Biochemist: The target is a TetR family transcriptional regulator from Bacillota: MDNYNKNYKDIILSEAKDIAMKQGISNINIRAVAKSSGIAVGTVYNYFPSKADLLVAVIEEFWEGAFANVDWKSFSYRSFYDNLKEIYSILYHYLHKFKENWLEQLSLLKTQEKILGKQRQNKYFEKISFRIKTLIDMDNDLKGYPWSEEFSKEKMAQFIFENMLTMLRKEEEDISFFITILKKIMSN

The starting binder is a nanobody: EVKLVESGGGLVQPGGSLRLSCAASGFPFDLYYMGWYRQTPGKQRDLVADISFFGGTNYGDSVKGRFTISRDNTKNTVYLQMNSLKPEDTAVYYCAASGRKSWDDAYWGQGTQVTVSS

This is the structural model for those sequences.
Amino acid sequence: MDNYNKNYKDIILSEAKDIAMKQGISNINIRAVAKSSGIAVGTVYNYFPSKADLLVAVIEEFWEGAFANVDWKSFSYRSFYDNLKEIYSILYHYLHKFKENWLEQLSLLKTQEKILGKQRQNKYFEKISFRIKTLIDMDNDLKGYPWSEEFSKEKMAQFIFENMLTMLRKEEEDISFFITILKKIMSN
Amino acid sequence: EVKLVESGGGLVQPGGSLRLSCAASGFPFDLYYMGWYRQTPGKQRDLVADISFFGGTNYGDSVKGRFTISRDNTKNTVYLQMNSLKPEDTAVYYCAASGRKSWDDAYWGQGTQVTVSS
């Protein structure tokens, strides 16, 4: 039943994600996915006209999956710093599901695919940075902190996220020093 | 206090369109999953559409290709654009918000009636 449509796109993405997890993102291609899924190459092309389209979809699936198990309601009852520790731990353990550091895999791609992959990932990074700002907004003590144009919640959220990425690339599990620095910086 | 206020329901002919809106307050909107469910008398609420933290969307099978969910985090509002409406789409439509990917502890609006009839 070739018109049994429910999940061809989902099956293709699942196989591409598996290749990324086990072999690295540079090994994703239309033929490899067709082979592992048992779906004809032409059908894969109907859903993903190029390797670049497949790469973008895998990057999107990766970041959607990273936060799938977060309970954001629980974050309303904890300090910003406890929330940040939990987010970092979730990301740290999620990234360890992949054979190689996901954050470094894009650098191994050819120039055109590397540029596209980084552009797509950066859109997700902007969304994550904005959500760190939201976590700052939720903390009553940080609401009272004297934020300014030169020292804004937005700039702090970006600073925090960039440092988290650095620590994730270094595979640092314990971020207690970074948290201590943040507490010193944002205390009254 | 959490508030979810739906609007945009009404009576429409088959083939017509409606846009539902849900204004939200009392929780960190941009962190939450938002969704639309619908219910006919005597039946359980059925998923119509949901939208994630990042903007990823999911649709019930009967509405795929006809309905579009979207969100505006600057207005704390989620939308449901409903095109090519059928009599089977007649239901009370509920806005829902959840801090996690499940709806067990979701907040629910009061609902808005959509009636599709000639």

Where do they meet?

Structural biologist: At a mostly helical site. Numbering each chain sequentially, without an antibody scheme, CDR1 lies against target W72, R131, T134 and M138. CDR2 reaches E64, F67 and the stretch from Y124 to R131, while CDR3 meets D71 and W72. All structures and outcomes here are computed, not measured, with each effect drawn from comparing predicted interfaces.

Biochemist: The first candidate has Y32F and F53L. Binder Y32 rests against target W72 and K73, and F53 against F67, W72 and R131. Is binding tightened or loosened?

Structural biologist: Tightened, the prediction suggests, so this becomes the working design. F32 keeps K73, L53 keeps W72 and a backbone hydrogen bond to R131, and binder L31 gains target M138. Both edited residues lose contacts, so the gain has no clear explanation.

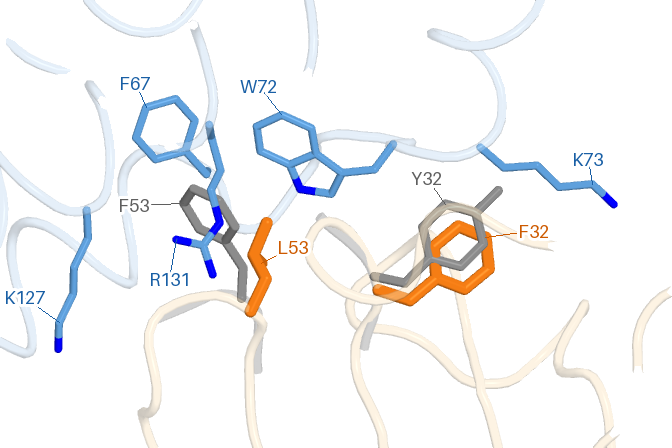
F53L and Y32F near target F67, W72, K73 and R131, with old side chains gray, new ones orange and target residues blue. Dashes in these pictures mark polar contacts in a single prediction; the description keeps to bonds found in a majority of the models.

Biochemist: Binder F32 leans on target K73, which Y107 only grazes. Are F32H and Y107Q likely to hurt the interaction?

Structural biologist: No, they are predicted to help, and both carry forward. H32 hardly meets K73, but Q107 hydrogen-bonds to it. Binder F54 gains target W72 and binder D61 gains K6, although binder D105 approaches the like-charged D71. A polar partner may suit the lysine, but neither edit can take sole credit.

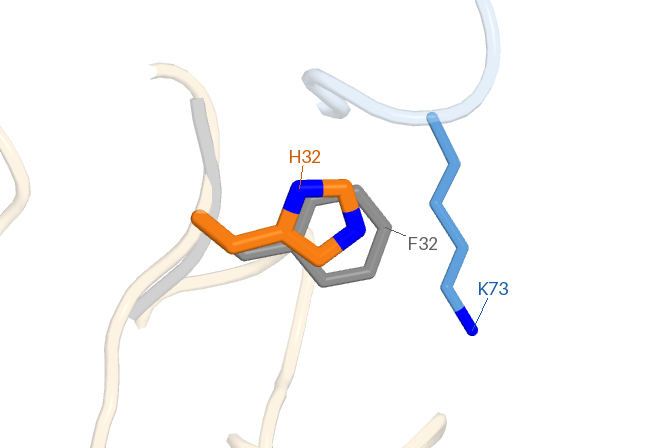
F32H beside target K73.

Biochemist: Binder G99 makes a backbone-to-backbone hydrogen bond with target W72. Is G99D bad news for binding?

Structural biologist: Yes, very bad in the prediction, so glycine stays. No reliable pose emerges. The added carboxylate may be repelled by target D71.

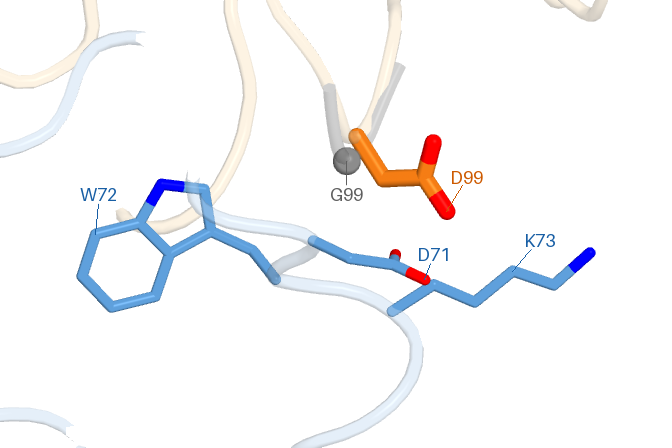
G99D near target D71, W72 and K73.

Biochemist: Binder S52 hydrogen-bonds to target E64, and R100 forms a salt bridge with D71. Would you expect S52R with R100F to destabilise the complex?

Structural biologist: Yes, severe destabilisation is predicted, and neither is kept. The binder sits differently, with R52 against E64 and F100 against F67, W72 and R131. Losing the polar anchors may undo the earlier arrangement.

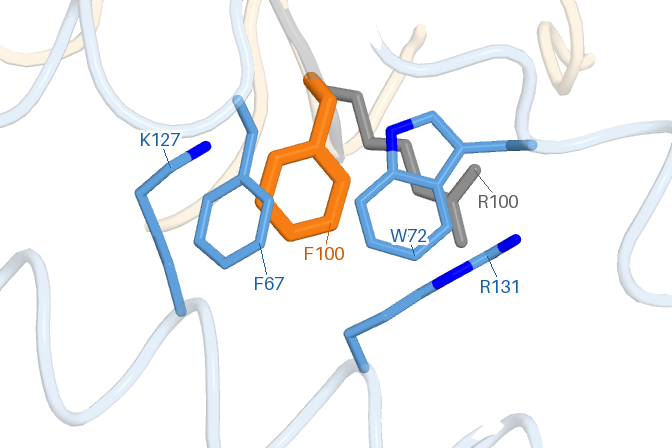
R100F near target F67, W72, K127 and R131, with the old binder laid onto the new pose.

Biochemist: Binder G56 hydrogen-bonds to target E64 through its backbone. Does G56R tighten or loosen binding?

Structural biologist: It tightens predicted binding and joins the working design. R56 forms a salt bridge with target E61 and lies along E64. Binder F54 trades W72 for E64, and binder D105 loses its bonds to K73. A positive charge on this acidic patch probably outweighs those losses.

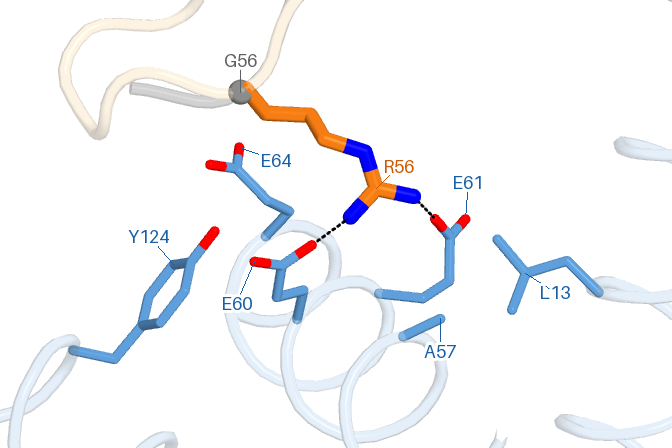
G56R near target E60, E61 and E64.

Biochemist: Binder D30 hydrogen-bonds to target R131 and T134, while F54 nestles among E64, F67, Y124, K127, I128 and R131. Are D30S and F54T likely to hurt?

Structural biologist: Yes, they are predicted to hurt greatly, and both are dropped. The binder cannot be placed with confidence. Threonine probably leaves much of the phenylalanine's pocket empty, though D30S may contribute.

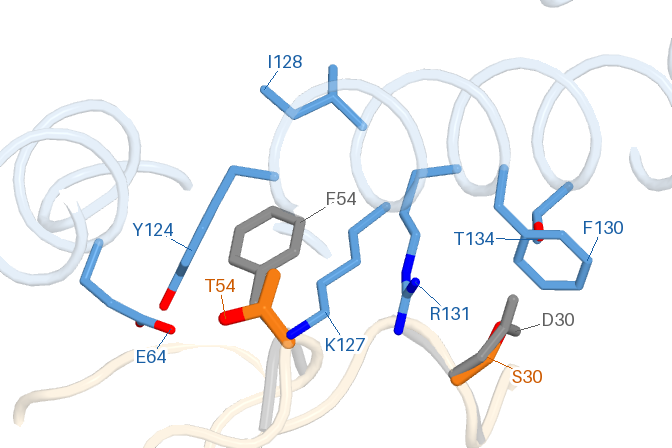
F54T and D30S near target Y124, I128, R131 and T134, with the variant laid onto the earlier pose.

Biochemist: Binder R56 pairs with target E61, and Y59 just brushes K6. Are R56D and Y59E bad news?

Structural biologist: Yes, computed binding is far worse, so the working design stands. There is no trustworthy pose, but aspartate would plausibly replace attraction to E61 with repulsion. The share due to Y59E is unknown.

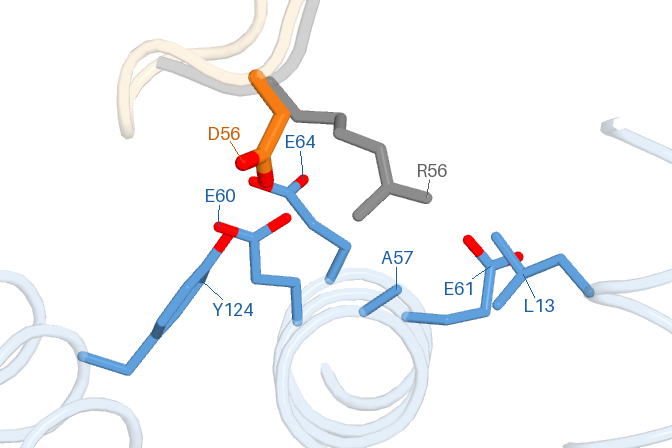
R56D near target E60, E61 and E64, with the variant laid onto the earlier pose.

Biochemist: Binder L31 touches target W72, R131, T134 and M138. Would L31F, together with R56S at the E61 salt bridge, destabilise the complex?

Structural biologist: Yes, the modelled complex is much less stable, and neither stays. F31 exchanges M138 for L135, while S56 touches E64 but loses E61. The missing charge probably matters, and the larger ring may fit less well.

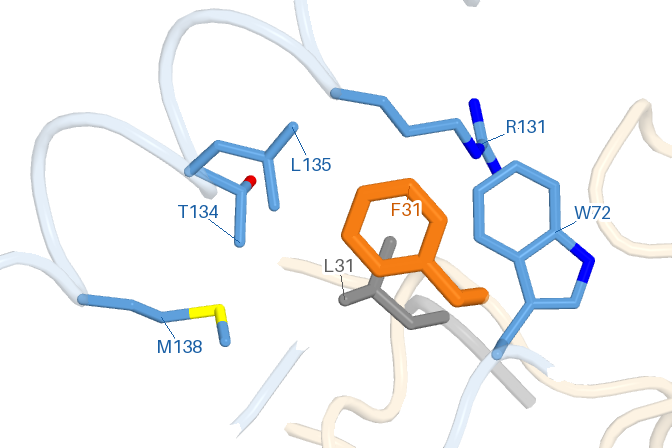
L31F among target W72, R131, T134, L135 and M138.

Biochemist: F54Y adds a hydroxyl to the binder ring lying among target F67, Y124 and I128. Tighter or looser?

Structural biologist: Far looser, by the prediction, so phenylalanine remains. No dependable pose results. This single edit suggests a snug, largely nonpolar pocket with no room or hydrogen-bond partner for the hydroxyl.

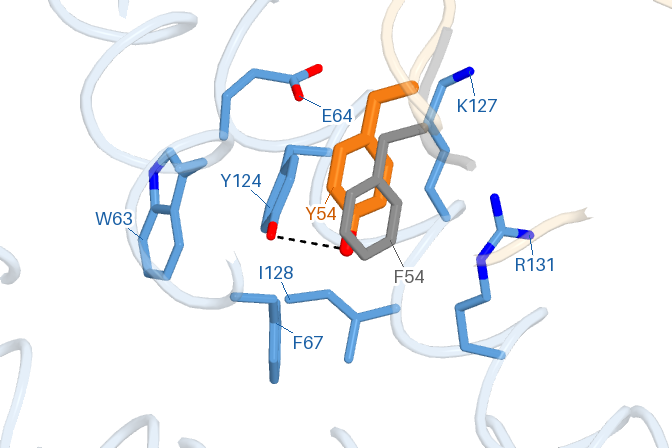
F54Y among target W63, E64, F67, Y124 and I128.

Biochemist: Binder L53 rests on target W72, next to F54 in its pocket. Are L53W and F54H likely to harm the interaction?

Structural biologist: Yes, the predicted harm is large, and both are set aside. The pose is uncertain. Tryptophan may crowd its neighbours and histidine may be too polar, but their effects can't be separated.

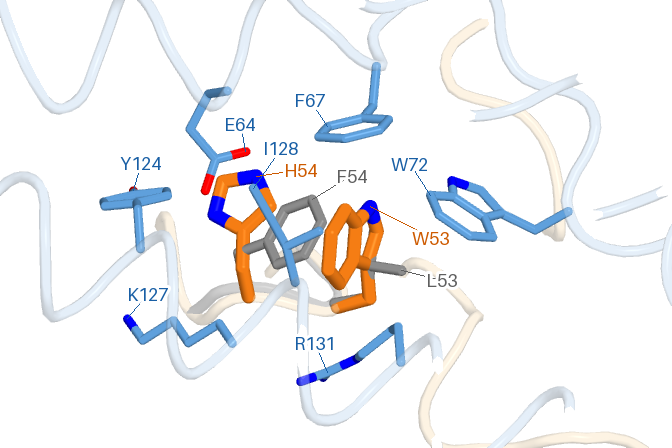
F54H and L53W near target F67, W72, Y124 and R131, with the variant laid onto the earlier pose.

Biochemist: Besides touching target W72, binder L53 bonds to R131 through its backbone. Is L53Y alone bad news?

Structural biologist: Yes, predicted binding falls sharply, so leucine stays. No convincing pose is found. The starting design accommodates phenylalanine here, so the hydroxyl may be more troublesome than the ring.

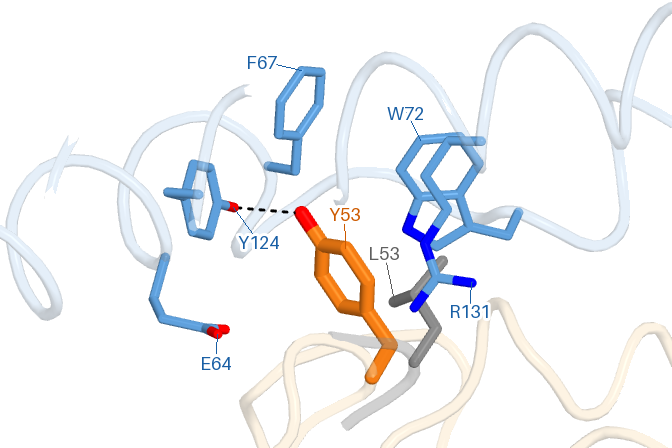
L53Y near target F67, W72 and R131.

Biochemist: Binder F54 fills the pocket by target F67, and K101 touches A68. Would you expect F54A with K101V to destabilise the complex?

Structural biologist: Yes, I'd expect a large loss, and the pair is not kept. The binder's placement is unresolved. Alanine would remove nearly all the pocket packing, though this candidate alone cannot assign blame.

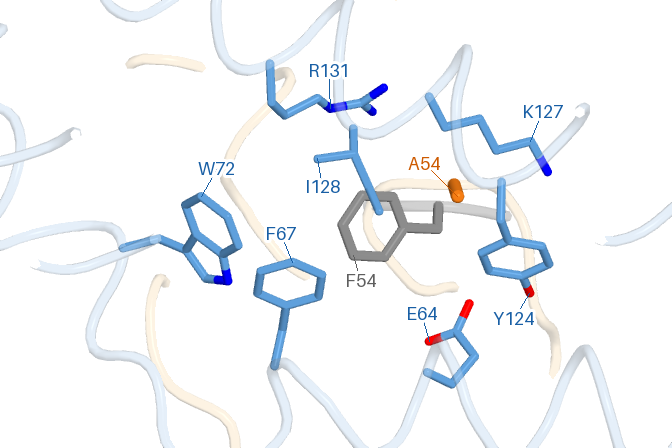
F54A near target F67, Y124 and I128, with the variant laid onto the earlier pose.

Biochemist: With only K101V, at that contact with target A68, is binding tightened or loosened?

Structural biologist: Seemingly neither in the prediction, so the working design keeps lysine. Valine still touches A68, suggesting that the charge is dispensable. That points to F54A as the main cause of the previous loss.

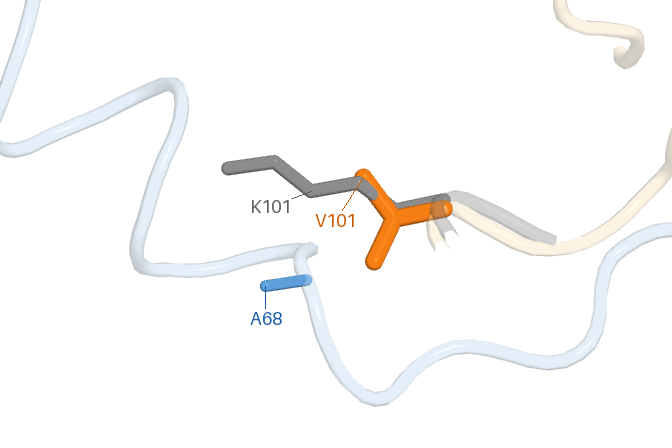
K101V beside target A68.

Biochemist: Are F54N and Y59E likely to hurt, given the binder ring's place against target F67 and Y124, and the tyrosine's faint contact with K6?

Structural biologist: Yes, badly, according to the prediction, and neither carries forward. Again there is no reliable pose. A small polar amide probably replaces the ring poorly, although Y59E is not isolated.

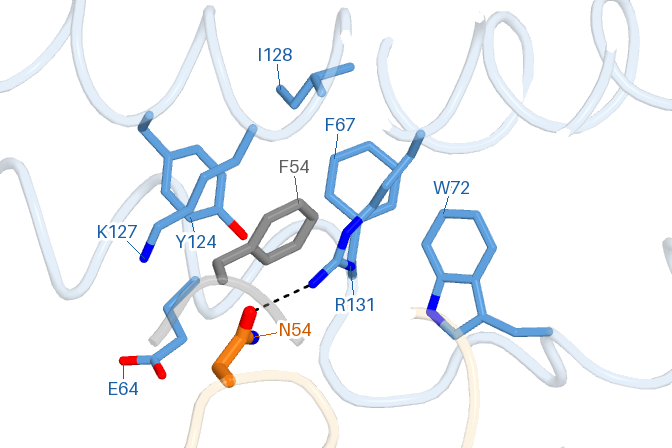
F54N near target F67, Y124, K127 and I128.

Biochemist: Binder R56 and R100 form salt bridges with target E61 and D71, respectively. Are R56G and R100K bad news?

Structural biologist: Yes, computed binding is worse, so both arginines stay. G56 regains its backbone bond to E64 and K100 still touches D71, but both salt bridges vanish. Binder D30 gains target F130, while F54 loses E64. Reversing the helpful G56R could explain the decline, leaving the cost of R100K unclear.

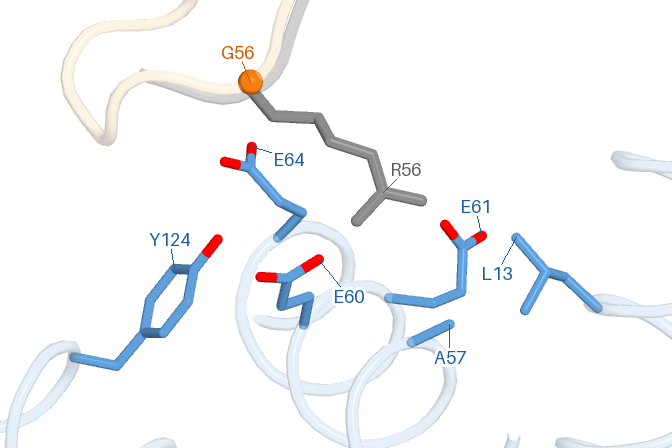
R56G near target E60, E61 and E64.

Biochemist: Binder Y59 skims target K6, and G99 bonds to the backbone of W72. Would Y59N with G99N destabilise the complex?

Structural biologist: No, predicted stability is about the same, and the working design is unchanged. N59 has no consistent target contact. N99 preserves the backbone bond, hydrogen-bonds to D71 and touches K73, without a net gain for the pair. Since asparagine resembles aspartate in size, charge is the likelier problem with G99D.

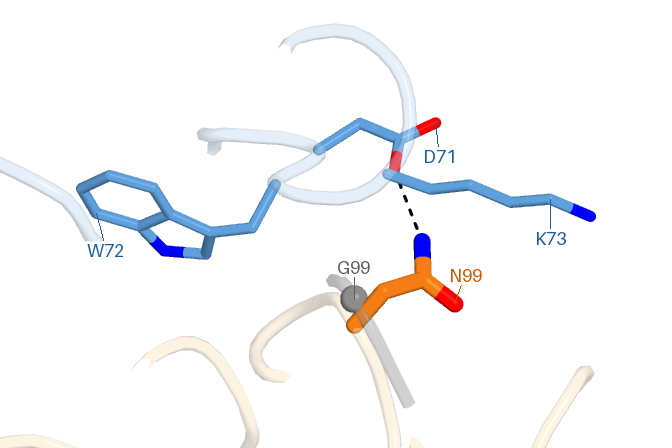
G99N near target D71, W72 and K73.

Biochemist: Which design comes out best overall?

Structural biologist: The one carrying Y32H, F53L, G56R and Y107Q, whose confidently predicted interface ranks far above the start: EVKLVESGGGLVQPGGSLRLSCAASGFPFDLHYMGWYRQTPGKQRDLVADISLFGRTNYGDSVKGRFTISRDNTKNTVYLQMNSLKPEDTAVYYCAASGRKSWDDAQWGQGTQVTVSS

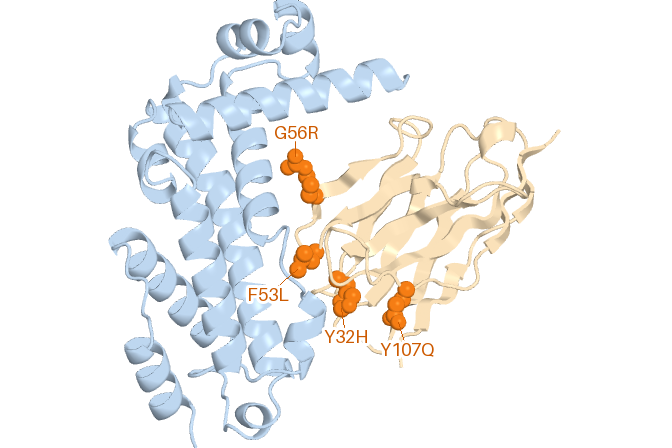
The whole final complex, with the target pale blue, the binder pale orange and side chains that differ from the start as orange spheres.

Biochemist: So what does this target want from a binder?

Structural biologist: The predictions favor a nonpolar core flanked by positive charges. Binder F54 fills the pocket by target F67, Y124 and I128, with leucines at binder positions 31 and 53 against W72. Arginine at binder 56 suits target E61 and E64, and R100 pairs with D71, though its contribution is never isolated. Hydrogen bonds run from binder D30 to target R131 and T134, from S52 to E64, and from the backbone at 99 to W72, where glycine or asparagine appears to fit. Binder 101 accepts lysine or valine.

The predictions argue against tyrosine at binder 53 or 54, smaller or more polar replacements for F54, and acidic residues at 56 or 99, where the target already presents negative charge.